# Side-chain swaps in a minibinder against a hydrogenase maturation protease

The target is a hydrogenase maturation protease from Actinomycetota.

Target sequence: MTGEVLVGGIGLPWLRDLDFGTKFIERVENLPWPEGVLLEDLSYAAHRVLHRLQEIVPSKVVLVGAMPRDVDPPGTVRRYRLDLTPPPPEEVHDRLSESVGGIIDLDHTLAVVRYWQALPVDTTVIEVEPEDRAFGLGFSDPVEQAVEEVLRLVREEVGVTGVPG

Starting binder: MNERAKLRILLLFDEAIRRLDPESKRRLREDLLERVKDKGPEEVIEAIFDVVDEYNRRNPEAPPIVFSEEIIARMRAYLEEQ

Predicted starting complex, target first:
């Protein structure tokens, strides 16, 4: 159906808090969601993200991930409307150079998909400040505590008006 | 140790188990983590096959997890990236 909303998780598997996006999607995808909301793991490669966007053609995208900004305490949740202005060629080059190391994070994905102009005007990013970026599994305490706030914001973005059970 | 190759090989494991329920994926990842901490990428490949073989043996009525020749070739290519 036209008008679908895509909630996409972007993470770096096996790097603890940096895997927030993928593990968030796994944790919440089986909760009740409105008709037309798709929750998907968009990790691994930017071309997979592009391919999915071309298949779905969503009217709205919500992207979820961890990204160190190093100015906020760990566990801080940030929500913003994505500026779709294509990044300058130098920024794309820098992000592609980083991908040679096989690391694809939220900023890398955002730069590439903005360059390809593949996102709808209504694109929101929800990101968490990580604490622990080491090899391993599972979230640090502050990032774990952020899960409920991120879920609340995602529900708000897709139009869920919670009804207490 | 080539941490990039190790992570890329682990991503192929994540793709192979993608269809499983979250609890099964969590258990397999935890088992794999224990086998591969402080190991290089070649040992990671061996651990992946061991974990998958054990899963398949324990779950004979489920569709088995199988790696295609293309995926195996990709694992080997990541080892050769130095």
């Amino acid at each position: 159906m036209t008008g679908e909303v895509l909630v996409g998780g972007i993470g770096l598997p096996w790097l603890r808090d940096l895997d927030f996006g993928t593990k968030f999607i796994e944790r919440v995808e089986n909760l009740p969601w409105p008709e037309g909301v798709l929750l998907e793991d968009l990790s691994y490669a930017a071309h997979r993200v592009l391919h999915r966007l071309q298949e779905i053609v969503p009217s709205k995208v919500v992207l979820v991930g961890a990204m160190p900004r190093d100015v906020d305490p760990p566990g801080t949740v940030r929500r913003y409307r994505l500026d779709l202005t294509p990044p300058p060629p130098e920024e794309v080059h820098d992000r592609l150079s980083e991908s040679v190391g096989g690391i694809i994070d939220l900023d890398h994905t955002l730069a590439v998909v903005r360059y390809w102009q593949a996102l709808p005007v209504d694109t929101t990013v929800i990101e968490v400040e990580p604490e622990d970026r080491a090899f391993g599994l599972g979230f640090s305490d502050p990032v774990e505590q952020a899960v409920e706030e991120v879920l609340r914001l995602v529900r708000e973005e897709v139009g869920v008006t919670g009804v207490p059970g | 140790m080539n941490e990039r190759a190790k992570l890329r090989i682990l991503l192929l494991f994540d793709e192979a188990i993608r269809r499983l329920d979250p609890e099964s994926k969590r258990r397999l990842r935890e088992d794999l983590l224990e086998r591969v901490k402080d190991k290089g990428p070649e040992e990671v490949i061996e651990a992946i096959f061991d974990v998958v073989d054990e899963y398949n043996r324990r779950n004979p009525e489920a569709p088995p997890i199988v790696f295609s020749e293309e995926i195996i070739a990709r694992m080997r290519a990541y080892l050769e990236e130095q």

None of these binders has been made or assayed; all structures and binding effects are computed predictions.

Variant 1. The binder receives leucine in place of Phe13, threonine in place of Asp14, phenylalanine in place of Arg29 and tyrosine in place of Lys37. Phe13, Asp14 and Arg29 all lie against target Trp14, Asp14 also hydrogen-bonding to it, while Lys37 grazes target Phe135. Compared with the starting design, this variant shows a large loss of predicted affinity. No reliable bound arrangement emerges. Remodelling so much of the surface around target Trp14 may be responsible, but no single swap can be blamed. The starting design remains the running best.

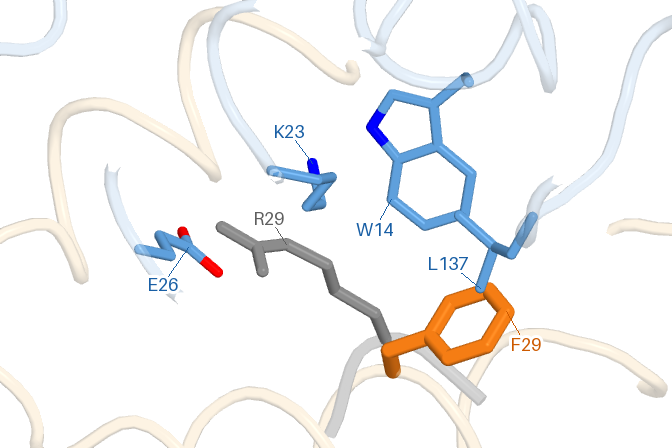
Phenylalanine in place of binder Arg29, overlaid on the starting pose near target Trp14, Lys23, Glu26 and Leu137, with the old side chain gray, the new one orange and target residues blue. In every panel, a dashed line is a polar contact in that particular model; the text follows the consensus of the predictions, so the two can differ.

Variant 2. Aspartate goes in place of Leu7, a residue of the binder's first helix that rests on target Leu15. Modelled binding is severely impaired, and the binder cannot be placed on the target with confidence. The likely reason is that a carboxylate is costly to strip of water and cannot reproduce a leucine-to-leucine contact. Leu7 stays.

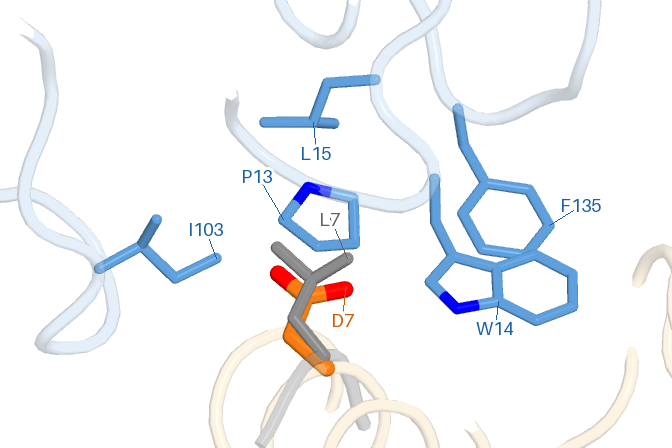
Aspartate in place of binder Leu7, with target Pro13, Trp14, Leu15, Ile103 and Phe135.

Variant 3. Alanine goes in place of Arg4, which sits early in the first helix and has no lasting contact with the target. The swap leaves the binder no more or less sticky in the prediction. Ala4 just brushes target Val100, and binder Arg18 gains a hydrogen bond to target Tyr44. Position 4 appears peripheral, and the swap is not kept.

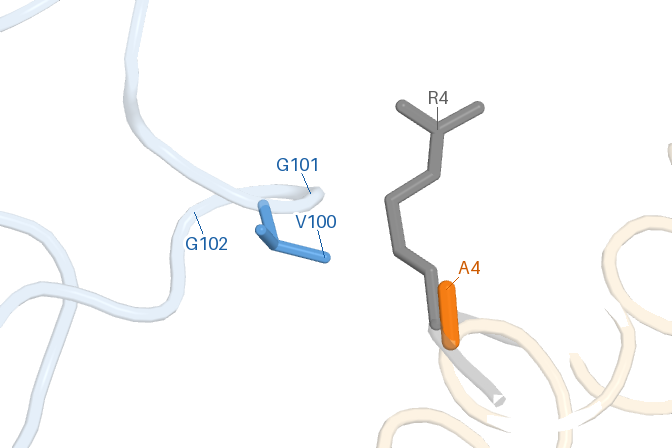
Alanine in place of binder Arg4, with target Val100, Gly101 and Gly102.

Variant 4. Serine goes in place of Arg29, which reaches from the second helix to target Trp14 and lies near the like-charged target Lys23. The computed effect on binding is favorable. Ser29 still touches the tryptophan, and the gain comes even though binder Glu15 loses its salt bridge to target Arg48. Relief of repulsion from the target lysine is a plausible explanation. This variant becomes the running best.

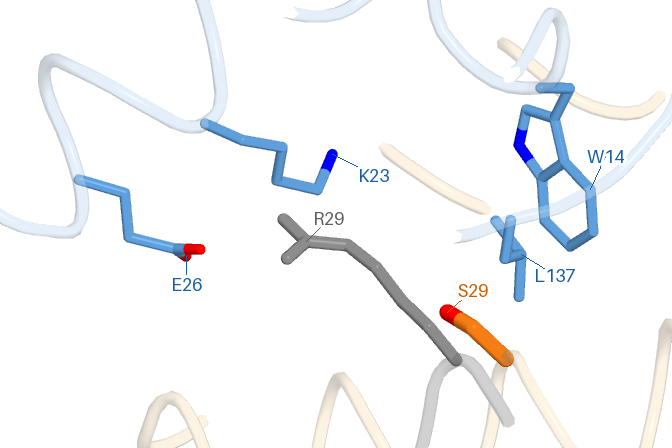
Serine in place of binder Arg29, with target Trp14, Lys23, Glu26 and Leu137.

Variant 5. The binder takes serine in place of Asp14, serine in place of Pro22, tyrosine in place of Leu33 and alanine in place of Glu54. Asp14 hydrogen-bonds to target Trp14, Pro22 skims target Glu26, Leu33 covers target Trp14, Phe135, Gly136 and Leu137, and Glu54 is off the interface. Relative to the running best, the variant shows a gain in predicted affinity. Ser14 keeps the hydrogen bond and adds contact with target Pro13, Ser22 lightly meets target Glu26 and Glu29, and Tyr33 covers the same patch as the leucine. Binder Leu10 gains a backbone hydrogen bond to target Trp14 and the Glu15 salt bridge returns, while binder Val36 leaves target Phe135. An uncharged partner for the tryptophan and a broader ring on the nonpolar patch could both help, though neither is isolated. All four swaps are carried forward.

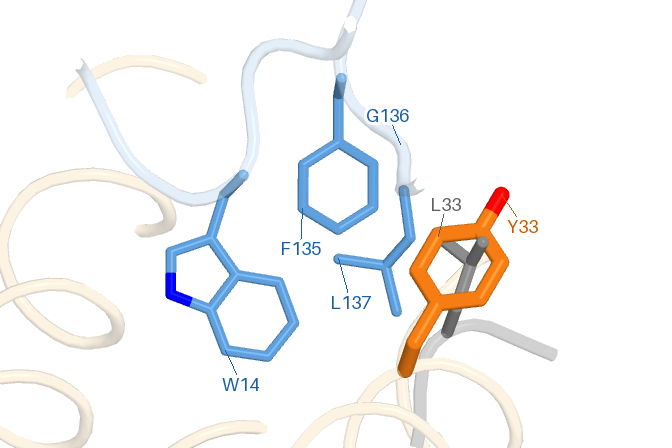
Tyrosine in place of binder Leu33, with target Trp14, Phe135, Gly136 and Leu137.

Variant 6. The swaps are glutamate in place of Leu11, valine in place of Leu32 and methionine in place of Tyr33. Leu11 rests on target Pro13, and the other two meet target Trp14, with Tyr33 extending over target Phe135 to Leu137. In predicted binding, the variant is greatly impaired. Val32 and Met33 retain their predecessors' partners and binder Leu7 reaches target Phe135, but Glu11 holds no stable contact. A charge beside the target proline may be unwelcome, or the slimmer side chains may cover the tryptophan less well. The swaps are dropped.

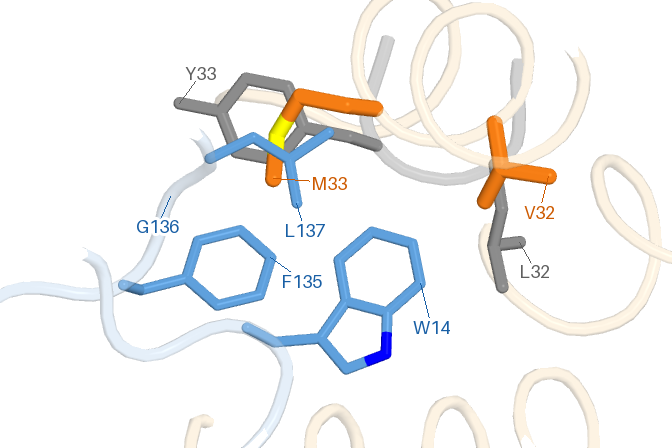
Methionine in place of binder Tyr33 and valine in place of Leu32, with target Trp14, Phe135, Gly136 and Leu137.

Variant 7. Valine goes in place of Ile72, in the binder's fourth helix and away from the target. The modelled binder is about as sticky as before. Val72 likewise stays clear of the interface, as might be expected of a conservative, remote swap. Binder Ser14 meets target Tyr44 and binder Arg18 hydrogen-bonds to the backbone of target Asp41, without evident benefit. Ile72 is retained.

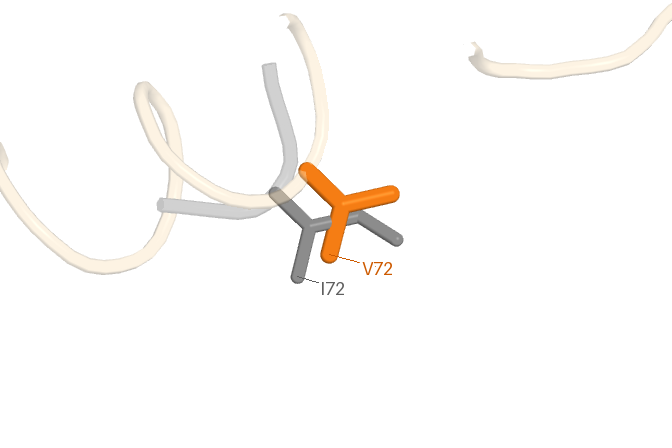
Valine in place of binder Ile72, with no target residue near enough to be drawn.

Variant 8. The binder receives leucine in place of Phe13, glutamine in place of Glu15 and alanine in place of Glu30. Phe13 lies against target Trp14, Glu15 pairs with target Arg48, and Glu30 grazes target Leu137. The predicted effect is strongly unfavorable. Leu13 hardly reaches the tryptophan, Gln15 only brushes target Tyr44, and Ala30 remains marginal. The lost aromatic packing and the lost salt bridge are both candidates, although variant 4 improved without that bridge. The running best stands.

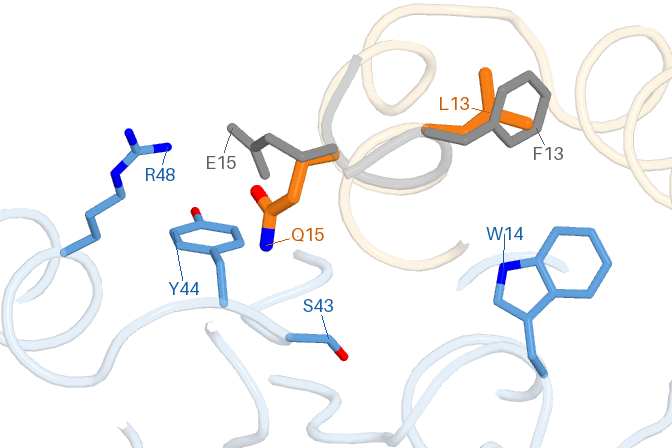
Glutamine in place of binder Glu15 and leucine in place of Phe13, with target Trp14, Ser43, Tyr44 and Arg48.

Variant 9. Tryptophan goes in place of Ser14, which touches target Pro13 and hydrogen-bonds to target Trp14. Against the running best, predicted affinity is essentially unchanged. The new ring spreads over target Pro13, Trp14, Thr22 and Ser43 and hydrogen-bonds to target Asp41. However, the hydrogen bonds from binder positions 10 and 14 to target Trp14 disappear, and binder Lys25 trades target Glu26 for Asp41. The gains and losses seem to cancel, and Ser14 stays.

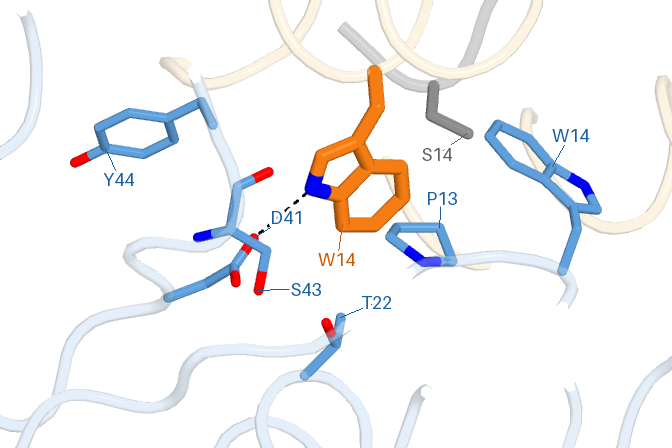
Tryptophan in place of binder Ser14, with target Pro13, Trp14, Thr22, Asp41, Ser43 and Tyr44.

Variant 10. The swaps are glutamate in place of Arg8, phenylalanine in place of Leu10 and glutamate in place of Lys25. Arg8 touches target Gly101, Leu10 fits against target Trp14 and Phe135, and Lys25 forms a salt bridge with target Glu26. Computed binding is much weakened, and no dependable complex is found. Glu25 would face a like charge, and Phe10 may crowd the target's aromatic rings, but these remain conjectures. None of the swaps is kept.

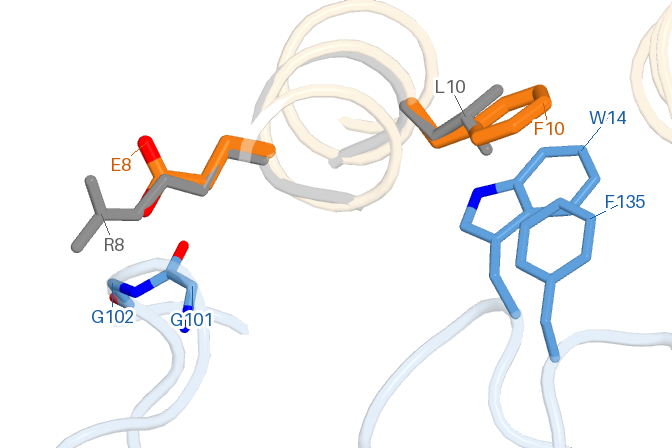
Phenylalanine in place of binder Leu10 and glutamate in place of Arg8, with target Trp14, Gly101, Gly102 and Phe135.

Variant 11. The binder takes serine in place of Lys6, glycine in place of Leu7, serine in place of Leu10 and lysine in place of Glu30. Lys6 lies on target Phe135, Leu7 on target Leu15 and Ile103, and Leu10 on target Trp14 and Phe135; Glu30 skims target Leu137. These swaps are predicted to make the binder far less sticky, and its position on the target becomes uncertain. They probably strip the first helix of much of its nonpolar face, and glycine may also loosen the helix. The variant is set aside.

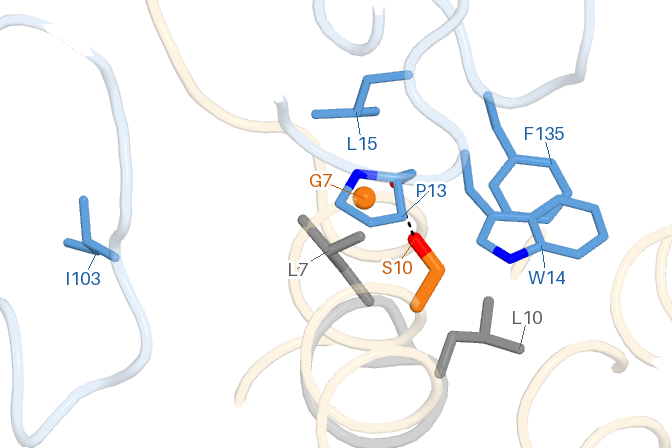
Serine in place of binder Leu10 and glycine in place of Leu7, with target Pro13, Trp14, Leu15, Ile103 and Phe135.

Variant 12. Tyrosine goes in place of Leu11, the first-helix residue resting on target Pro13. The swap has no appreciable effect on predicted binding. Tyr11 hydrogen-bonds to the backbone of that proline and also reaches target Trp14, Val100 and Ile103, while binder Glu30 settles onto target Leu137. The site evidently has room for a large polar ring, but the contacts do not explain why nothing is gained. The running best keeps Leu11.

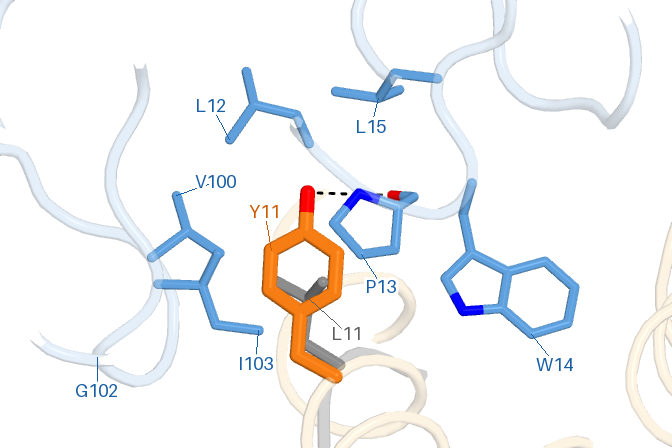
Tyrosine in place of binder Leu11, with target Pro13, Trp14, Val100 and Ile103 among the residues drawn.

Variant 13. The swaps are tyrosine in place of Leu10, alanine in place of Leu11, alanine in place of Arg18 and arginine in place of Glu30. Leu10 meets target Trp14 and Phe135, Leu11 target Pro13, and Glu30 the edge of target Leu137; Arg18, in a loop, lies on target Tyr44 near the like-charged target Arg48. Compared with the running best, the variant shows a large loss of modelled affinity. The binder shifts: Tyr10 exchanges target Phe135 for Pro13, Ala11 moves to target Gly102 and Ile103, Ala18 touches target Arg48, and Arg30 points free. Binder Phe13 leaves target Trp14, Ser14 loses its hydrogen bond, and Lys25 loses its salt bridge. The bulkier Tyr10 may push the helix out of position, though it is not tested alone. The swaps are discarded.

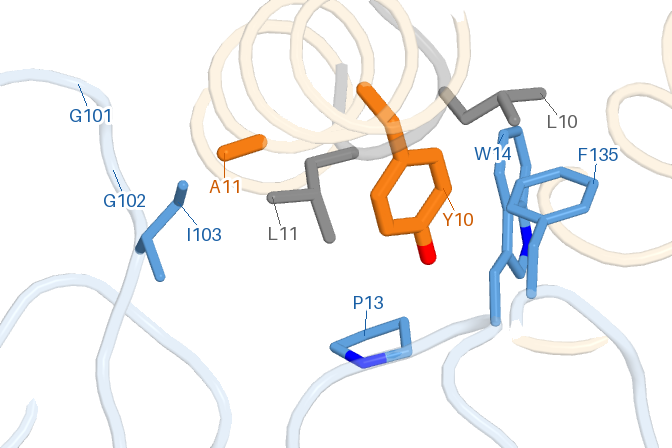
Tyrosine in place of binder Leu10 and alanine in place of Leu11, with target Pro13, Trp14, Gly101, Gly102, Ile103 and Phe135.

Variant 14. The binder receives tyrosine in place of Leu10, tyrosine in place of Phe13, methionine in place of Glu15 and glycine in place of Arg18. The first two flank target Trp14, Glu15 pairs with target Arg48, and Arg18 touches target Tyr44. Predicted binding is heavily impaired, with no trustworthy placement of the binder. Crowding around the tryptophan and removal of the charge pair may both contribute. The running best is unchanged.

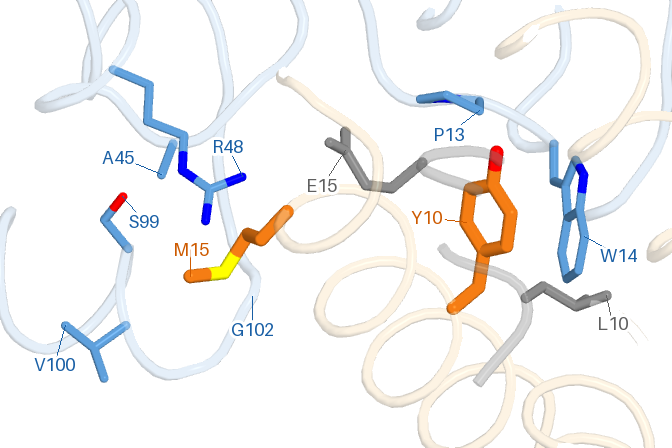
Tyrosine in place of binder Leu10 and methionine in place of Glu15, with target Pro13, Trp14, Ala45 and Arg48 among the residues drawn.

Variant 15. The swaps are glutamine in place of Leu11, phenylalanine in place of Tyr55 and arginine in place of Pro64. Leu11 rests on target Pro13, while Tyr55 in the third helix and Pro64 in a loop have no lasting target contact. Together the swaps render the binder stickier in the prediction. Gln11 keeps the proline contact, hydrogen-bonds to its backbone and reaches target Ile103; Phe55 and Arg64 stay off the interface. A neutral amide suits an exposed backbone, but Tyr11 made a similar bond without benefit, so the remote swaps may also matter. All three are kept.

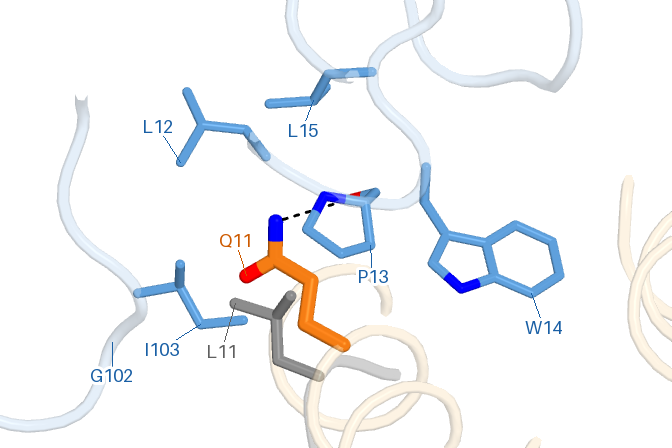
Glutamine in place of binder Leu11, with target Leu12, Pro13, Trp14, Leu15, Gly102 and Ile103.

Variant 15 is the best design overall. It combines the swaps of variants 4, 5 and 15, has a confidently modelled interface, and is predicted to bind far better than the starting design.

Final binder: MNERAKLRILQLFSEAIRRLDSESKRRLSEDLYERVKDKGPEEVIEAIFDVVDAFNRRNPEAPRIVFSEEIIARMRAYLEEQ

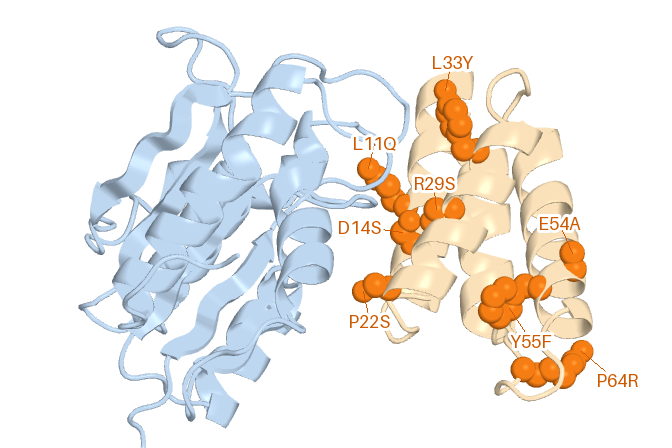
The final complex, with the target pale blue, the binder pale orange and the side chains that differ from the start as orange spheres.

The predictions favor a binder whose first two helices enclose target Trp14 and cover the neighboring Leu15 and Phe135. Binder Leu7, Leu10, Phe13, Leu32 and Tyr33 supply this largely nonpolar surface, with Lys6 also lying on target Phe135. The evidence is most direct for keeping position 7 hydrophobic. Every variant altering Leu10 or Phe13 fares much worse, though always alongside other swaps.

Around this core, the predictions favor uncharged polar side chains on the binder: serine at 29 near target Lys23, serine at 14 to hydrogen-bond with target Trp14, and glutamine at 11 for the backbone of target Pro13. Only Ser29 is shown to help on its own. Large rings at 11 or 14 are tolerated but bring no computed gain. At the rim, the best design pairs binder Glu15 with target Arg48 and binder Lys25 with target Glu26, and adds hydrogen bonds from binder Arg8 to the backbone of target Gly101 and from binder Ser22 to target Glu29.

The predictions argue against aspartate at binder position 7 and arginine at 29. More tentatively, they disfavor glutamate at 11, a larger or much smaller side chain at 10, and breaking the charge pairs at the rim.